# Designing a minibinder against a receiver-domain protein

The target is a cyclic-phosphate processing Receiver domain-containing protein; the chain used here may be only one domain of it. Every structure here comes from a prediction, and each verdict on binding is computed from those structures, not measured at the bench.

Target sequence: MELTKRLLFLDEIRYPIEAHHYTKQDIFLRKDWHIVRNYEQFVSRILEKGLPEMISFDHDLADEHYLNPDSQEFVEKTGYDCAKWLVEYCMDNYLDLPKFYCHSMNPVGKENIESLLKNFKNY

Starting minibinder, 86 residues: QKELLELALKMLKKYDKKDAKKKERYAYAALSYLIKAMRLKFTSKDKIDIAIANRKYNDGLRLLKRYAKKNPGNKEVQKIIKKLEQ

Predicted complex (target, then binder):
């Protein structure tokens, strides 16, 4: 914890400044964002450093490839999967959810993440 | 199964956010999530909505079962889980 990065930005390719451009949320201008690019990095960051003050989620983290409709899908995790893991982590440890935002431009993904997190934060 | 929805709604109505024990909060949040999923599934004919509802149902049930495993003294939660898994 040499650098206090209190905010966590989950996005495969973008930076907080890019999210600022289309969301107009000035929170993305802060300089204490830790950036994680996938599910594994998201989980590892929280396990190593604890819950951030706030998390901003994207939904689309990797190409979704179902080449075999019958096969088990095990490769690709989304921002929704990160949000599900976060709820489990907080439930298991009796922690409150951190503040959250969803900067995804995928409207279905954004709604899914928001409905999950709002449901659990507000209870 | 509308009976299952009614049972879940009865359990949720017993929950008063102002009086709820903090350790039970996540169980009732998971139950609320399941209720929303069941309502969506019962009211929509859109394939996308049904897929969303099935995913939310499974996720809510998984969360409720995870809570029950860590809180074995909560018999009401275990009772609803048995009904949900039939």
């Amino acid at each position: 914890m040499e650098l206090t990065k209190r905010l966590l930005f989950l996005d495969e390719i973008r930076y907080p400044i890019e999210a600022h451009h289309y969301t107009k949320q000035d929170i993305f201008l802060r300089k204490d964002w830790h950036i994680v690019r996938n599910y594994e990095q998201f989980v590892s960051r929280i396990l190593e450093k604890g819950l951030p003050e706030m998390i901003s989620f994207d939904h689309d983290l990797a190409d979704e490839h179902y080449l075999n409709p019958d096969s088990q899908e095990f490769v690709e995790k989304t921002g929704y999967d990160c949000a599900k893991w976060l709820v489990e982590y907080c439930m298991d440890n009796y922690l409150d959810l951190p503040k959250f935002y969803c900067h995804s431009m995928n409207p279905v993904g954004k709604e899914n993440i928001e409905s999950l997190l709002k449901n659990f934060k507000n209870y | 199964q509308k009976e299952l929805l009614e049972l879940a709604l009865k359990m949720l109505k017993k929950y008063d956010k102002k009086d709820a024990k903090k350790k039970e909060r996540y169980a009732y949040a998971a139950l609320s999530y399941l209720i929303k999923a069941m309502r969506l599934k019962f009211t929509s004919k859109d394939k996308i909505d049904i897929a969303i509802a099935n995913r939310k149902y499974n996720d809510g049930l998984r969360l409720l079962k995870r809570y029950a495993k860590k809180n074995p003294g909560n018999k009401e939660v275990q009772k609803i889980i048995k009904k949900l898994e039939q």

The site lies mainly on two target helices. One presents Tyr80, Lys84, Val87, Glu88, Cys90, Met91 and Asp92; the other presents Ser115, Leu116, Asn119 and Phe120. Nearby loops add Tyr94 and Leu95, and the chain's end adds Lys121 to Tyr123. The surface is thus a greasy strip bordered by charges. In the starting model, the binder's second and third helices make most of the contacts, and its first helix reaches Tyr123.

## 1. Lys17, Arg25 and Ser32

The first mutant has arginine in place of Lys17, alanine in place of Arg25 and glycine in place of Ser32. It is computed to be strongly unfavorable, so the starting design remains the running best. Arg25, on helix 2, had paired with target Asp96 and lain against Tyr123, while Ser32 hydrogen-bonded to Asn119. The mutant has no reliable predicted placement, so its new contacts cannot be read. One likely factor is that alanine offers Asp96 no charge.

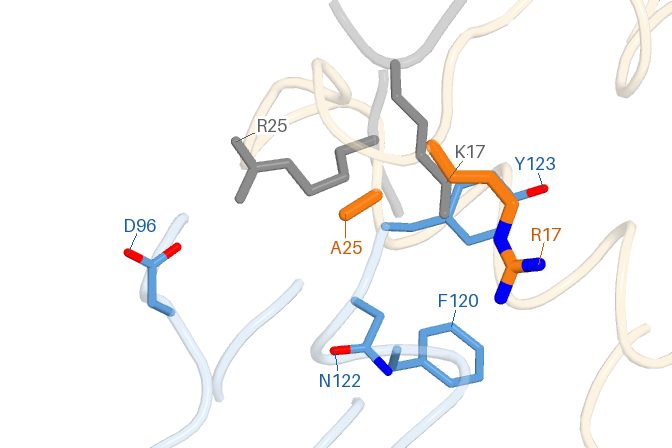
Arginine in place of Lys17 and alanine in place of Arg25, laid onto the earlier pose near target Asp96, Phe120, Asn122 and Tyr123, with old side chains gray, new ones orange and target residues blue. Throughout, dashed lines are the polar contacts of just the one model drawn; only those that persist from model to model count as bonds in the text.

## 2. Ala29, Lys56 and Arg66

Here aspartate comes in place of Ala29, tryptophan in place of Lys56 and methionine in place of Arg66. The result is a large predicted loss, and the running best is unchanged. On helix 3, Arg66 had formed salt bridges with target Glu88 and Asp92, and Lys56 had hydrogen-bonded to Ser115. The model no longer settles on a docked position. Methionine, being uncharged, cannot answer those two acids, which may be part of the problem.

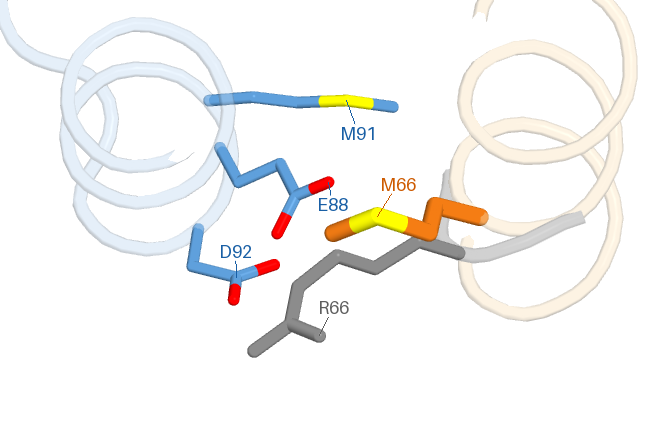
Methionine in place of Arg66, shown with target Glu88, Met91 and Asp92.

## 3. Arg55, Lys56 and Leu63

This mutant carries glutamate in place of Arg55, glutamate in place of Lys56 and valine in place of Leu63, all on helix 3. It is computed to be unfavorable, though less severely than the two before it, and the running best stays. Leu63 had rested on Val87, Glu88 and Phe120 of the target; no dependable pose shows what valine does there. Valine is smaller, so it probably covers less of that greasy surface.

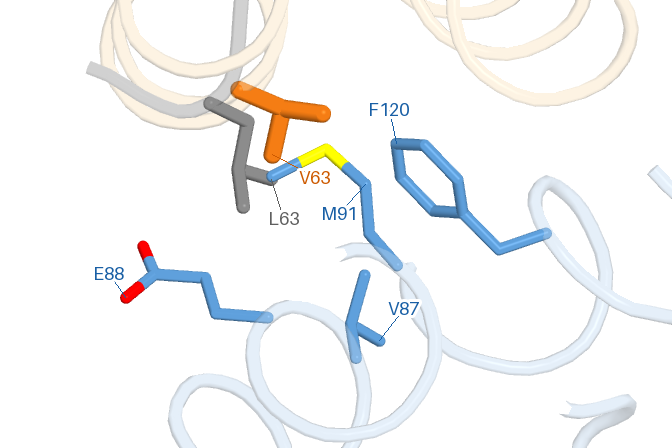
Valine in place of Leu63, shown with target Val87, Glu88, Met91 and Phe120.

## 4. Ala29, Ser32 and Leu63

The mutations are lysine in place of Ala29, glutamine in place of Ser32 and phenylalanine in place of Leu63. Together they are computed to be favorable, a clear gain, and this mutant becomes the running best. Phe63 now covers Lys84, Val87, Glu88, Met91, Leu116 and Phe120, a wider patch than Leu63 did. The side chain of Lys29 hydrogen-bonds to the backbone of Asn119 and Lys121. Gln32, by contrast, loses the hydrogen bond to Asn119, and some packing on Tyr123 and Phe120 goes too. The larger aromatic side chain plausibly suits this greasy patch, but the three mutations cannot be separated.

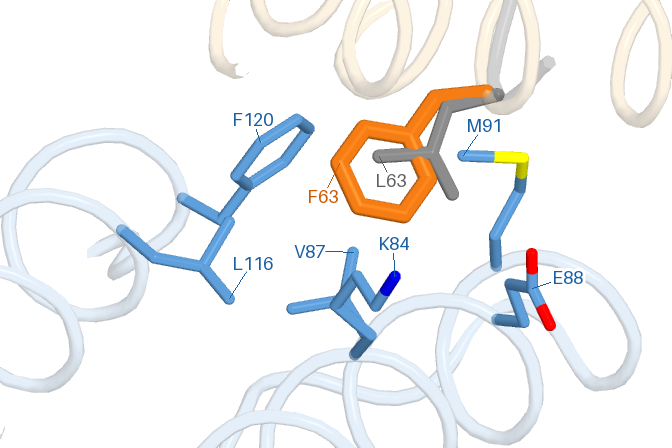
Phenylalanine in place of Leu63, shown with target Lys84, Val87, Glu88, Met91, Leu116 and Phe120.

## 5. Glu3, Tyr26 and Phe63

Asparagine in place of Glu3, tryptophan in place of Tyr26 and leucine in place of Phe63 make up this mutant. A large predicted loss follows, and the running best holds. Glu3 had no steady contact with the target. Tyr26, on helix 2, had sat against Cys90, Met91 and Phe120, with a side-chain hydrogen bond to the backbone of Leu95. With no trustworthy pose, tryptophan cannot be judged on its own; the return to a smaller, non-aromatic leucine may contribute.

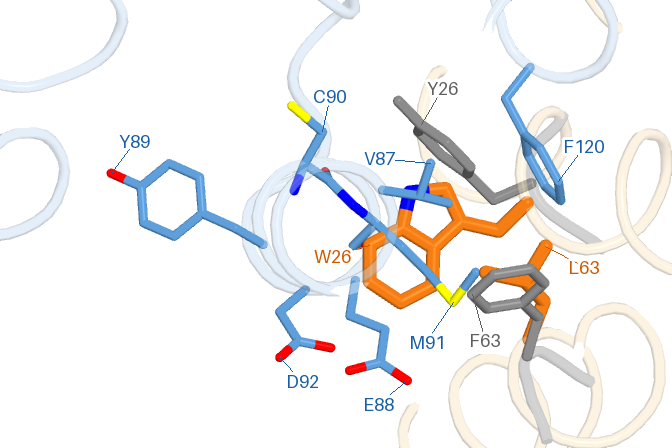
Tryptophan in place of Tyr26 and leucine in place of Phe63, laid onto the earlier pose near target Val87, Glu88, Tyr89, Cys90, Met91, Asp92 and Phe120.

## 6. Lys22, Tyr26 and Ala30

With glycine in place of Lys22, isoleucine in place of Tyr26 and glutamine in place of Ala30, the mutant is computed to be strongly unfavorable. The running best is kept. Lys22 and Ala30 had only grazed the target, whereas Tyr26 had covered Cys90, Met91 and Phe120. The prediction gives no firm docking from which to read replacements. Isoleucine lacks an aromatic ring, which may leave that surface less well covered.

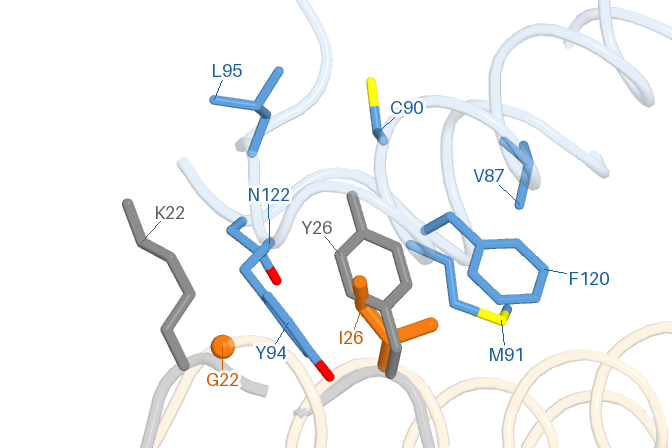
Isoleucine in place of Tyr26 and glycine in place of Lys22, laid onto the earlier pose near target Val87, Cys90, Met91, Tyr94, Leu95, Phe120 and Asn122.

## 7. Tyr26, Phe63 and Arg66

Now phenylalanine stands in place of Tyr26, tyrosine in place of Phe63 and alanine in place of Arg66. The change is a large predicted loss, leaving the running best as it was. Two aromatic positions remain aromatic, but Arg66 gives up its salt bridges to target Glu88 and Asp92. Confidence in the docked arrangement disappears. The missing positive charge beside two acids is a reasonable suspect, though not an isolated one.

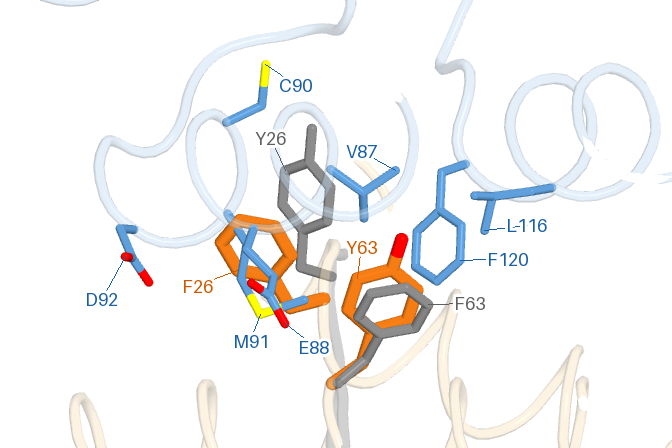
Tyrosine in place of Phe63 and phenylalanine in place of Tyr26, laid onto the earlier pose near target Val87, Glu88, Cys90, Met91, Asp92, Leu116 and Phe120.

## 8. Ala30, Asp59 and Phe63

This mutant puts methionine in place of Ala30, serine in place of Asp59 and leucine in place of Phe63. It is computed to be strongly unfavorable and is not carried forward. Asp59, on helix 3, had formed a salt bridge with target Lys84 and a hydrogen bond to Tyr80. No replacement contacts can be read with confidence. Serine carries no charge to pair with Lys84, which may add to the cost of losing Phe63.

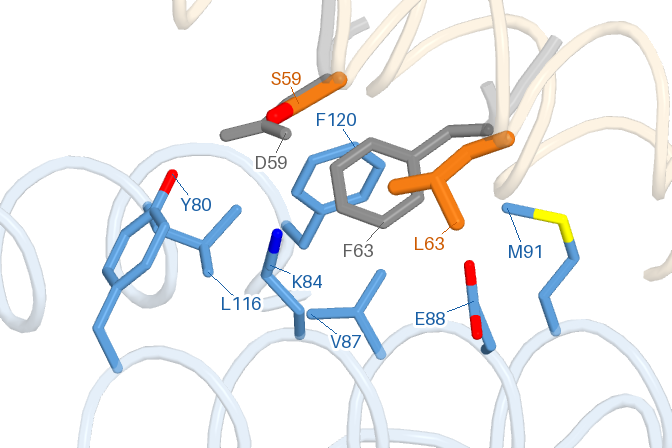
Leucine in place of Phe63 and serine in place of Asp59, laid onto the earlier pose near target Tyr80, Lys84, Val87, Glu88, Met91, Leu116 and Phe120.

## 9. Arg62, Phe63 and Asn71

Lysine in place of Arg62, glutamine in place of Phe63 and phenylalanine in place of Asn71 are tested together. They bring a large predicted loss, and the running best survives. Arg62 had paired with target Glu88 while lying close to the like-charged Lys84; Asn71 had hydrogen-bonded to Tyr94. The mutant's docking is too uncertain to interpret. Glutamine is polar, so it is probably a poor match for the greasy patch that Phe63 covered.

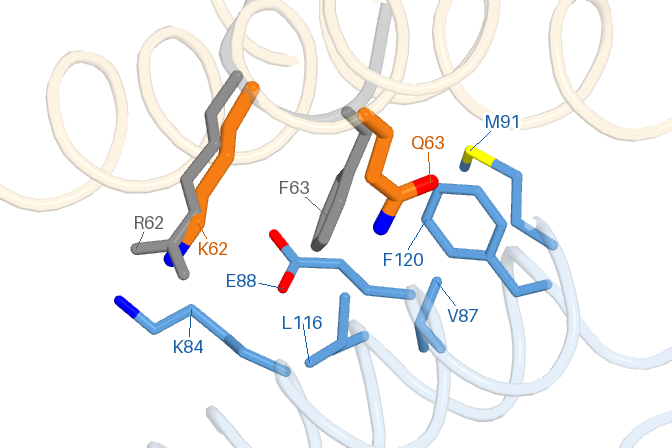
Glutamine in place of Phe63 and lysine in place of Arg62, laid onto the earlier pose near target Lys84, Val87, Glu88, Met91, Leu116 and Phe120.

## 10. Lys22, Tyr33 and Phe63

The mutations are isoleucine in place of Lys22, methionine in place of Tyr33 and arginine in place of Phe63. Computed to be strongly unfavorable, the mutant is set aside. Tyr33, on helix 2, had lain against target Leu116, Asn119 and Phe120, next to the area under Phe63. Neither replacement has a dependable position. Arginine brings a positive charge to a greasy patch that also borders Lys84, a likely mismatch.

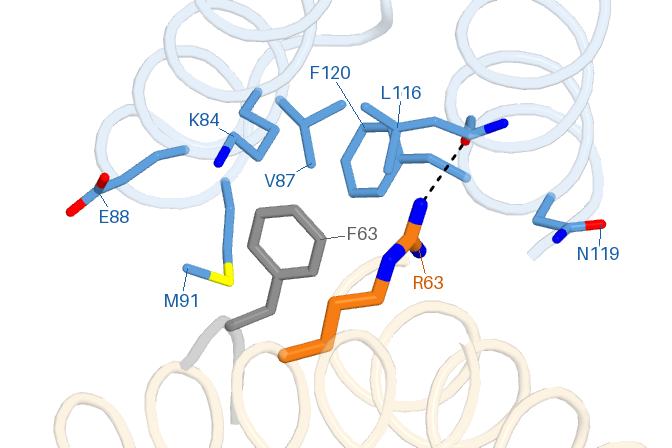
Arginine in place of Phe63, shown with target Lys84, Val87, Glu88, Met91, Leu116, Asn119 and Phe120.

## 11. Tyr33, Phe63 and Asn71

Leucine in place of Tyr33, tyrosine in place of Phe63 and arginine in place of Asn71 form the next mutant. Again there is a large predicted loss, and the running best does not move. The old contacts joined Tyr33 and Phe63 to the greasy strip and Asn71 to target Tyr94. None can be confirmed in the mutant. Tyrosine keeps the ring at position 63 but adds a polar hydroxyl, which may fit less well there.

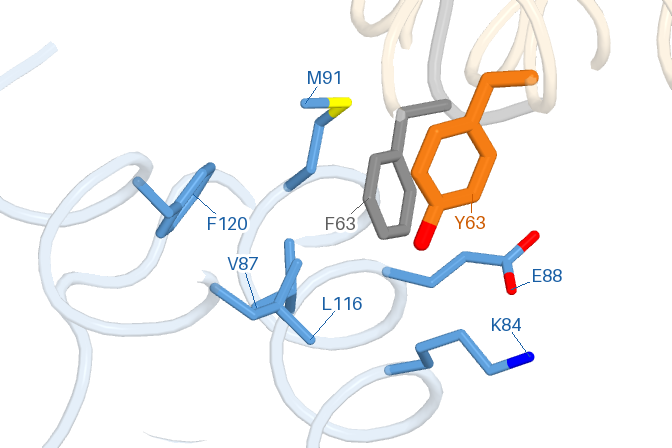
Tyrosine in place of Phe63, shown with target Lys84, Val87, Glu88, Met91, Leu116 and Phe120.

## 12. Glu24, Phe42 and Arg62

Aspartate in place of Glu24, isoleucine in place of Phe42 and aspartate in place of Arg62 are computed to be favorable. This clear gain makes the mutant the running best. Positions 24 and 42 touch nothing steadily before or after. Arg62 had paired with target Glu88 but crowded Lys84; Asp62 instead forms a salt bridge with Lys84. Replacing a like charge with an opposite one probably helps. Elsewhere, Arg55 gains a salt bridge with Asp81, Lys70 gains a hydrogen bond to the backbone of Asp92, and Asn71 loses its bond to Tyr94.

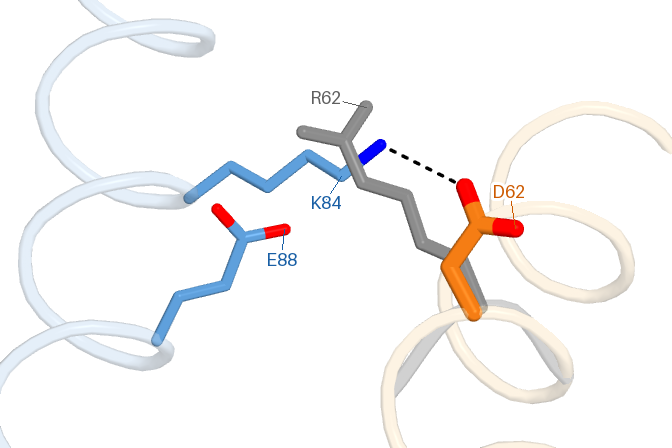
Aspartate in place of Arg62, shown with target Lys84 and Glu88.

## 13. Leu12, Lys36 and Asn54

In this mutant, alanine appears in place of Leu12, glutamate in place of Lys36 and phenylalanine in place of Asn54. It is computed to be strongly unfavorable, and the running best stays. Only Lys36, on helix 2, had a steady contact to lose: a hydrogen bond to target Asn119. The mutant lacks a convincing pose, and that single bond does not explain so large a drop.

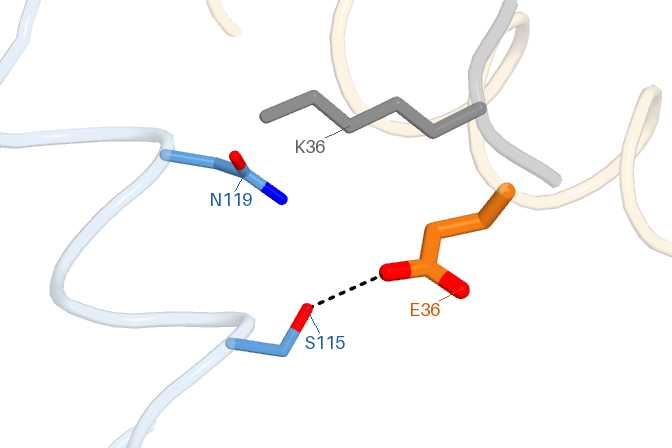
Glutamate in place of Lys36, shown with target Ser115 and Asn119.

## 14. Tyr26, Lys29 and Ile52

Arginine in place of Tyr26, proline in place of Lys29 and tyrosine in place of Ile52 give a large predicted loss, so the running best is retained. This time the new contacts can be read. Arg26 forms a salt bridge with target Asp96 and touches Tyr94 and Tyr123, but no longer covers Cys90 and Met91. Pro29 loses the lysine side chain's hydrogen bonds to the backbone of Asn119 and Lys121. Tyr52 gains packing on Asn112. Giving up greasy contact for a charged one may hurt, yet the contacts alone do not explain the size of the loss.

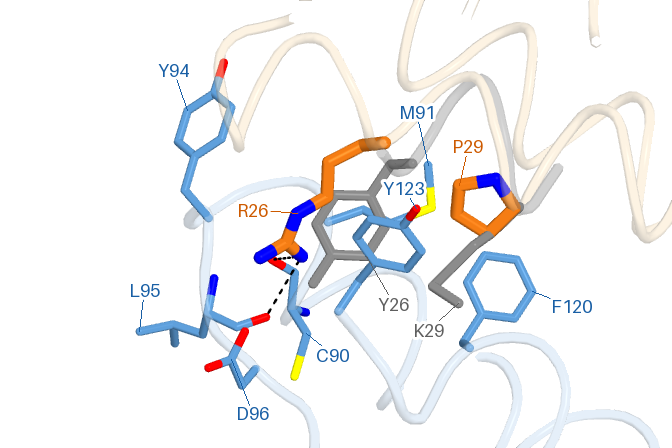
Arginine in place of Tyr26 and proline in place of Lys29, shown with target Cys90, Met91, Tyr94, Leu95, Asp96, Phe120 and Tyr123.

## 15. Arg55, Asp59 and Tyr67

Helix 3 receives leucine in place of Arg55, valine in place of Asp59 and leucine in place of Tyr67. The mutant is computed to be strongly unfavorable; the running best continues. Arg55 had paired with target Asp81, and Asp59 with Lys84, while Tyr67 only skimmed Met91. The predicted docking is no longer reliable. Two greasy side chains now stand where charged partners had been, a plausible source of the trouble.

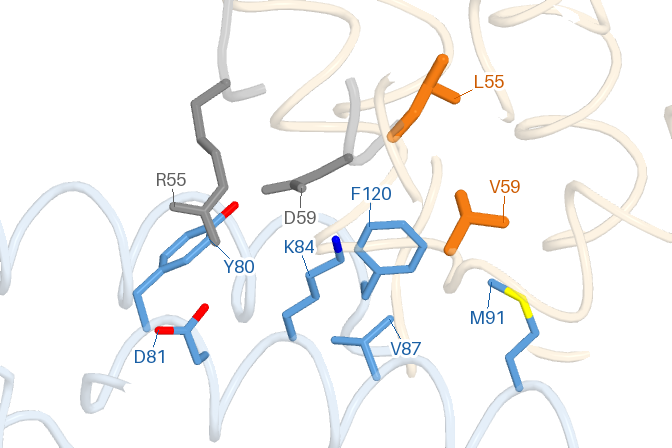
Valine in place of Asp59 and leucine in place of Arg55, laid onto the earlier pose near target Tyr80, Asp81, Lys84, Val87, Met91 and Phe120.

## 16. Lys29, Ala30 and Arg55

Arginine in place of Lys29, methionine in place of Ala30 and tyrosine in place of Arg55 bring a large predicted loss. The running best is not replaced. Lys29 had bonded through its side chain to the backbone of target Asn119 and Lys121, and Ala30 had only brushed Phe120. No firm pose emerges. Arginine keeps the positive charge at position 29, so charge there cannot be the explanation, and the contacts do not supply another.

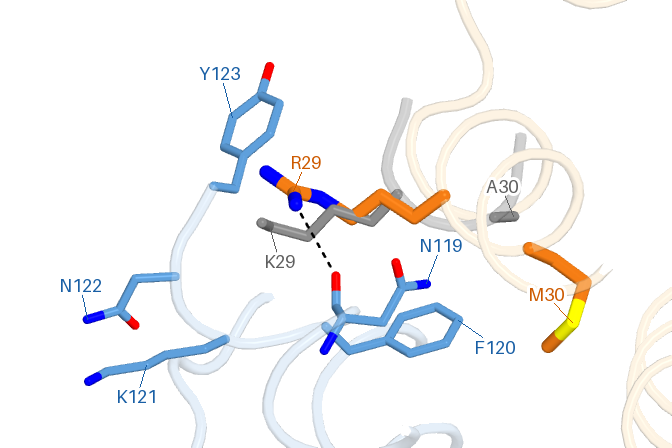
Arginine in place of Lys29 and methionine in place of Ala30, shown with target Asn119, Phe120, Lys121, Asn122 and Tyr123.

## 17. Gln32, Asp59 and Lys70

Methionine in place of Gln32, histidine in place of Asp59 and glutamine in place of Lys70 are computed to be strongly unfavorable. The running best remains in force. Gln32 had made little contact, but Asp59 had bridged to target Lys84, and Lys70 had bonded to the backbone of Asp92. The mutant's placement is unresolved. Histidine supplies no negative charge for Lys84, which probably counts against it.

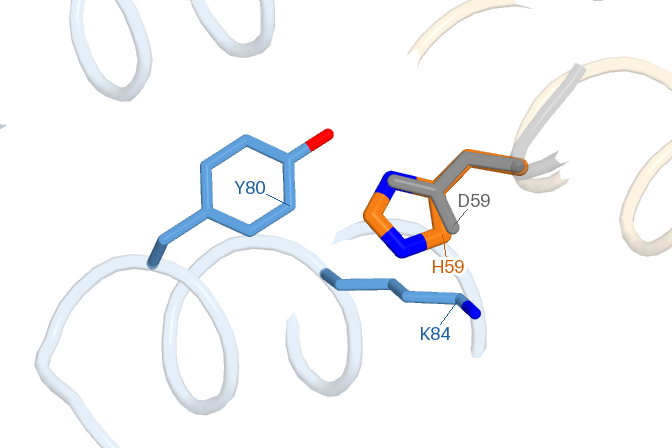
Histidine in place of Asp59, laid onto the earlier pose near target Tyr80 and Lys84.

## 18. Tyr26, Ala37 and Arg39

The mutations are tryptophan in place of Tyr26, glycine in place of Ala37 and glutamate in place of Arg39. They are computed to be favorable, a clear gain, and the mutant becomes the running best. Trp26 gives up side-chain hydrogen bonds to the backbone of target Cys90 and Leu95, but covers Phe120 as well as Cys90 and Met91. Its larger aromatic surface probably suits this greasy area. Positions 37 and 39 have no steady contact, so any part they play is unseen. Asn71 regains its bond to Tyr94, while Asp59 loses its packing on Tyr80.

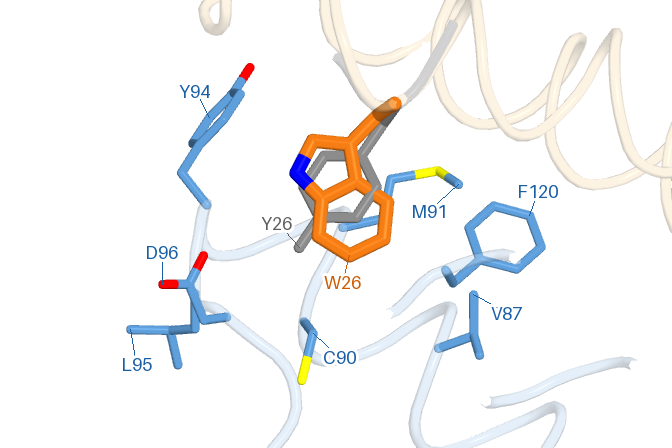
Tryptophan in place of Tyr26, shown with target Val87, Cys90, Met91, Tyr94, Leu95, Asp96 and Phe120.

## The best design

The last mutant is the overall best, with a large predicted gain over the starting design and a confidently modelled interface.

Final sequence: QKELLELALKMLKKYDKKDAKKKDRWAYKALQYLIKGMELKITSKDKIDIAIANRKYNDGLDFLKRYAKKNPGNKEVQKIIKKLEQ

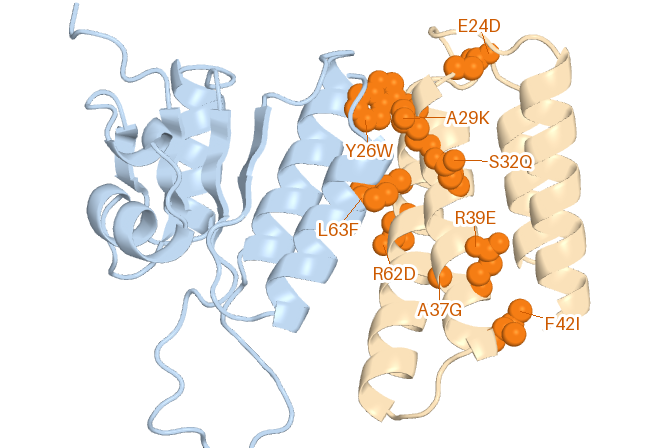
The whole final complex, with the target pale blue, the binder pale orange and the side chains that differ from the start as orange spheres.

## What this target wants from a binder

The predictions favor a greasy, aromatic center. Phenylalanine at binder position 63 spans the two target helices between Val87 and Phe120; leucine, valine, tyrosine, glutamine and arginine there all appear in losing mutants. Position 26 favors tryptophan over Cys90, Met91 and Phe120, although tryptophan also appears in a losing mutant that lacked Phe63. Tyr33 is best left aromatic, since both mutants that replaced it lose.

Around that center, charges should match. Acids at positions 59 and 62 face target Lys84, and Arg66 faces Glu88 and Asp92. Lysine at position 29 reaches the backbone of Asn119 and Lys121, and aspartate, proline and arginine there all appear in losing mutants. Lys36 and Lys70 also seem worth keeping, each on the evidence of a single mutant.

What the predictions disfavor is polar or charged side chains at position 63, loss of the acid at 59, and loss of the positive charge at 66. Because mutations always came in threes, these remain well-supported suspicions, not isolated effects, and whether the final design binds is still unknown.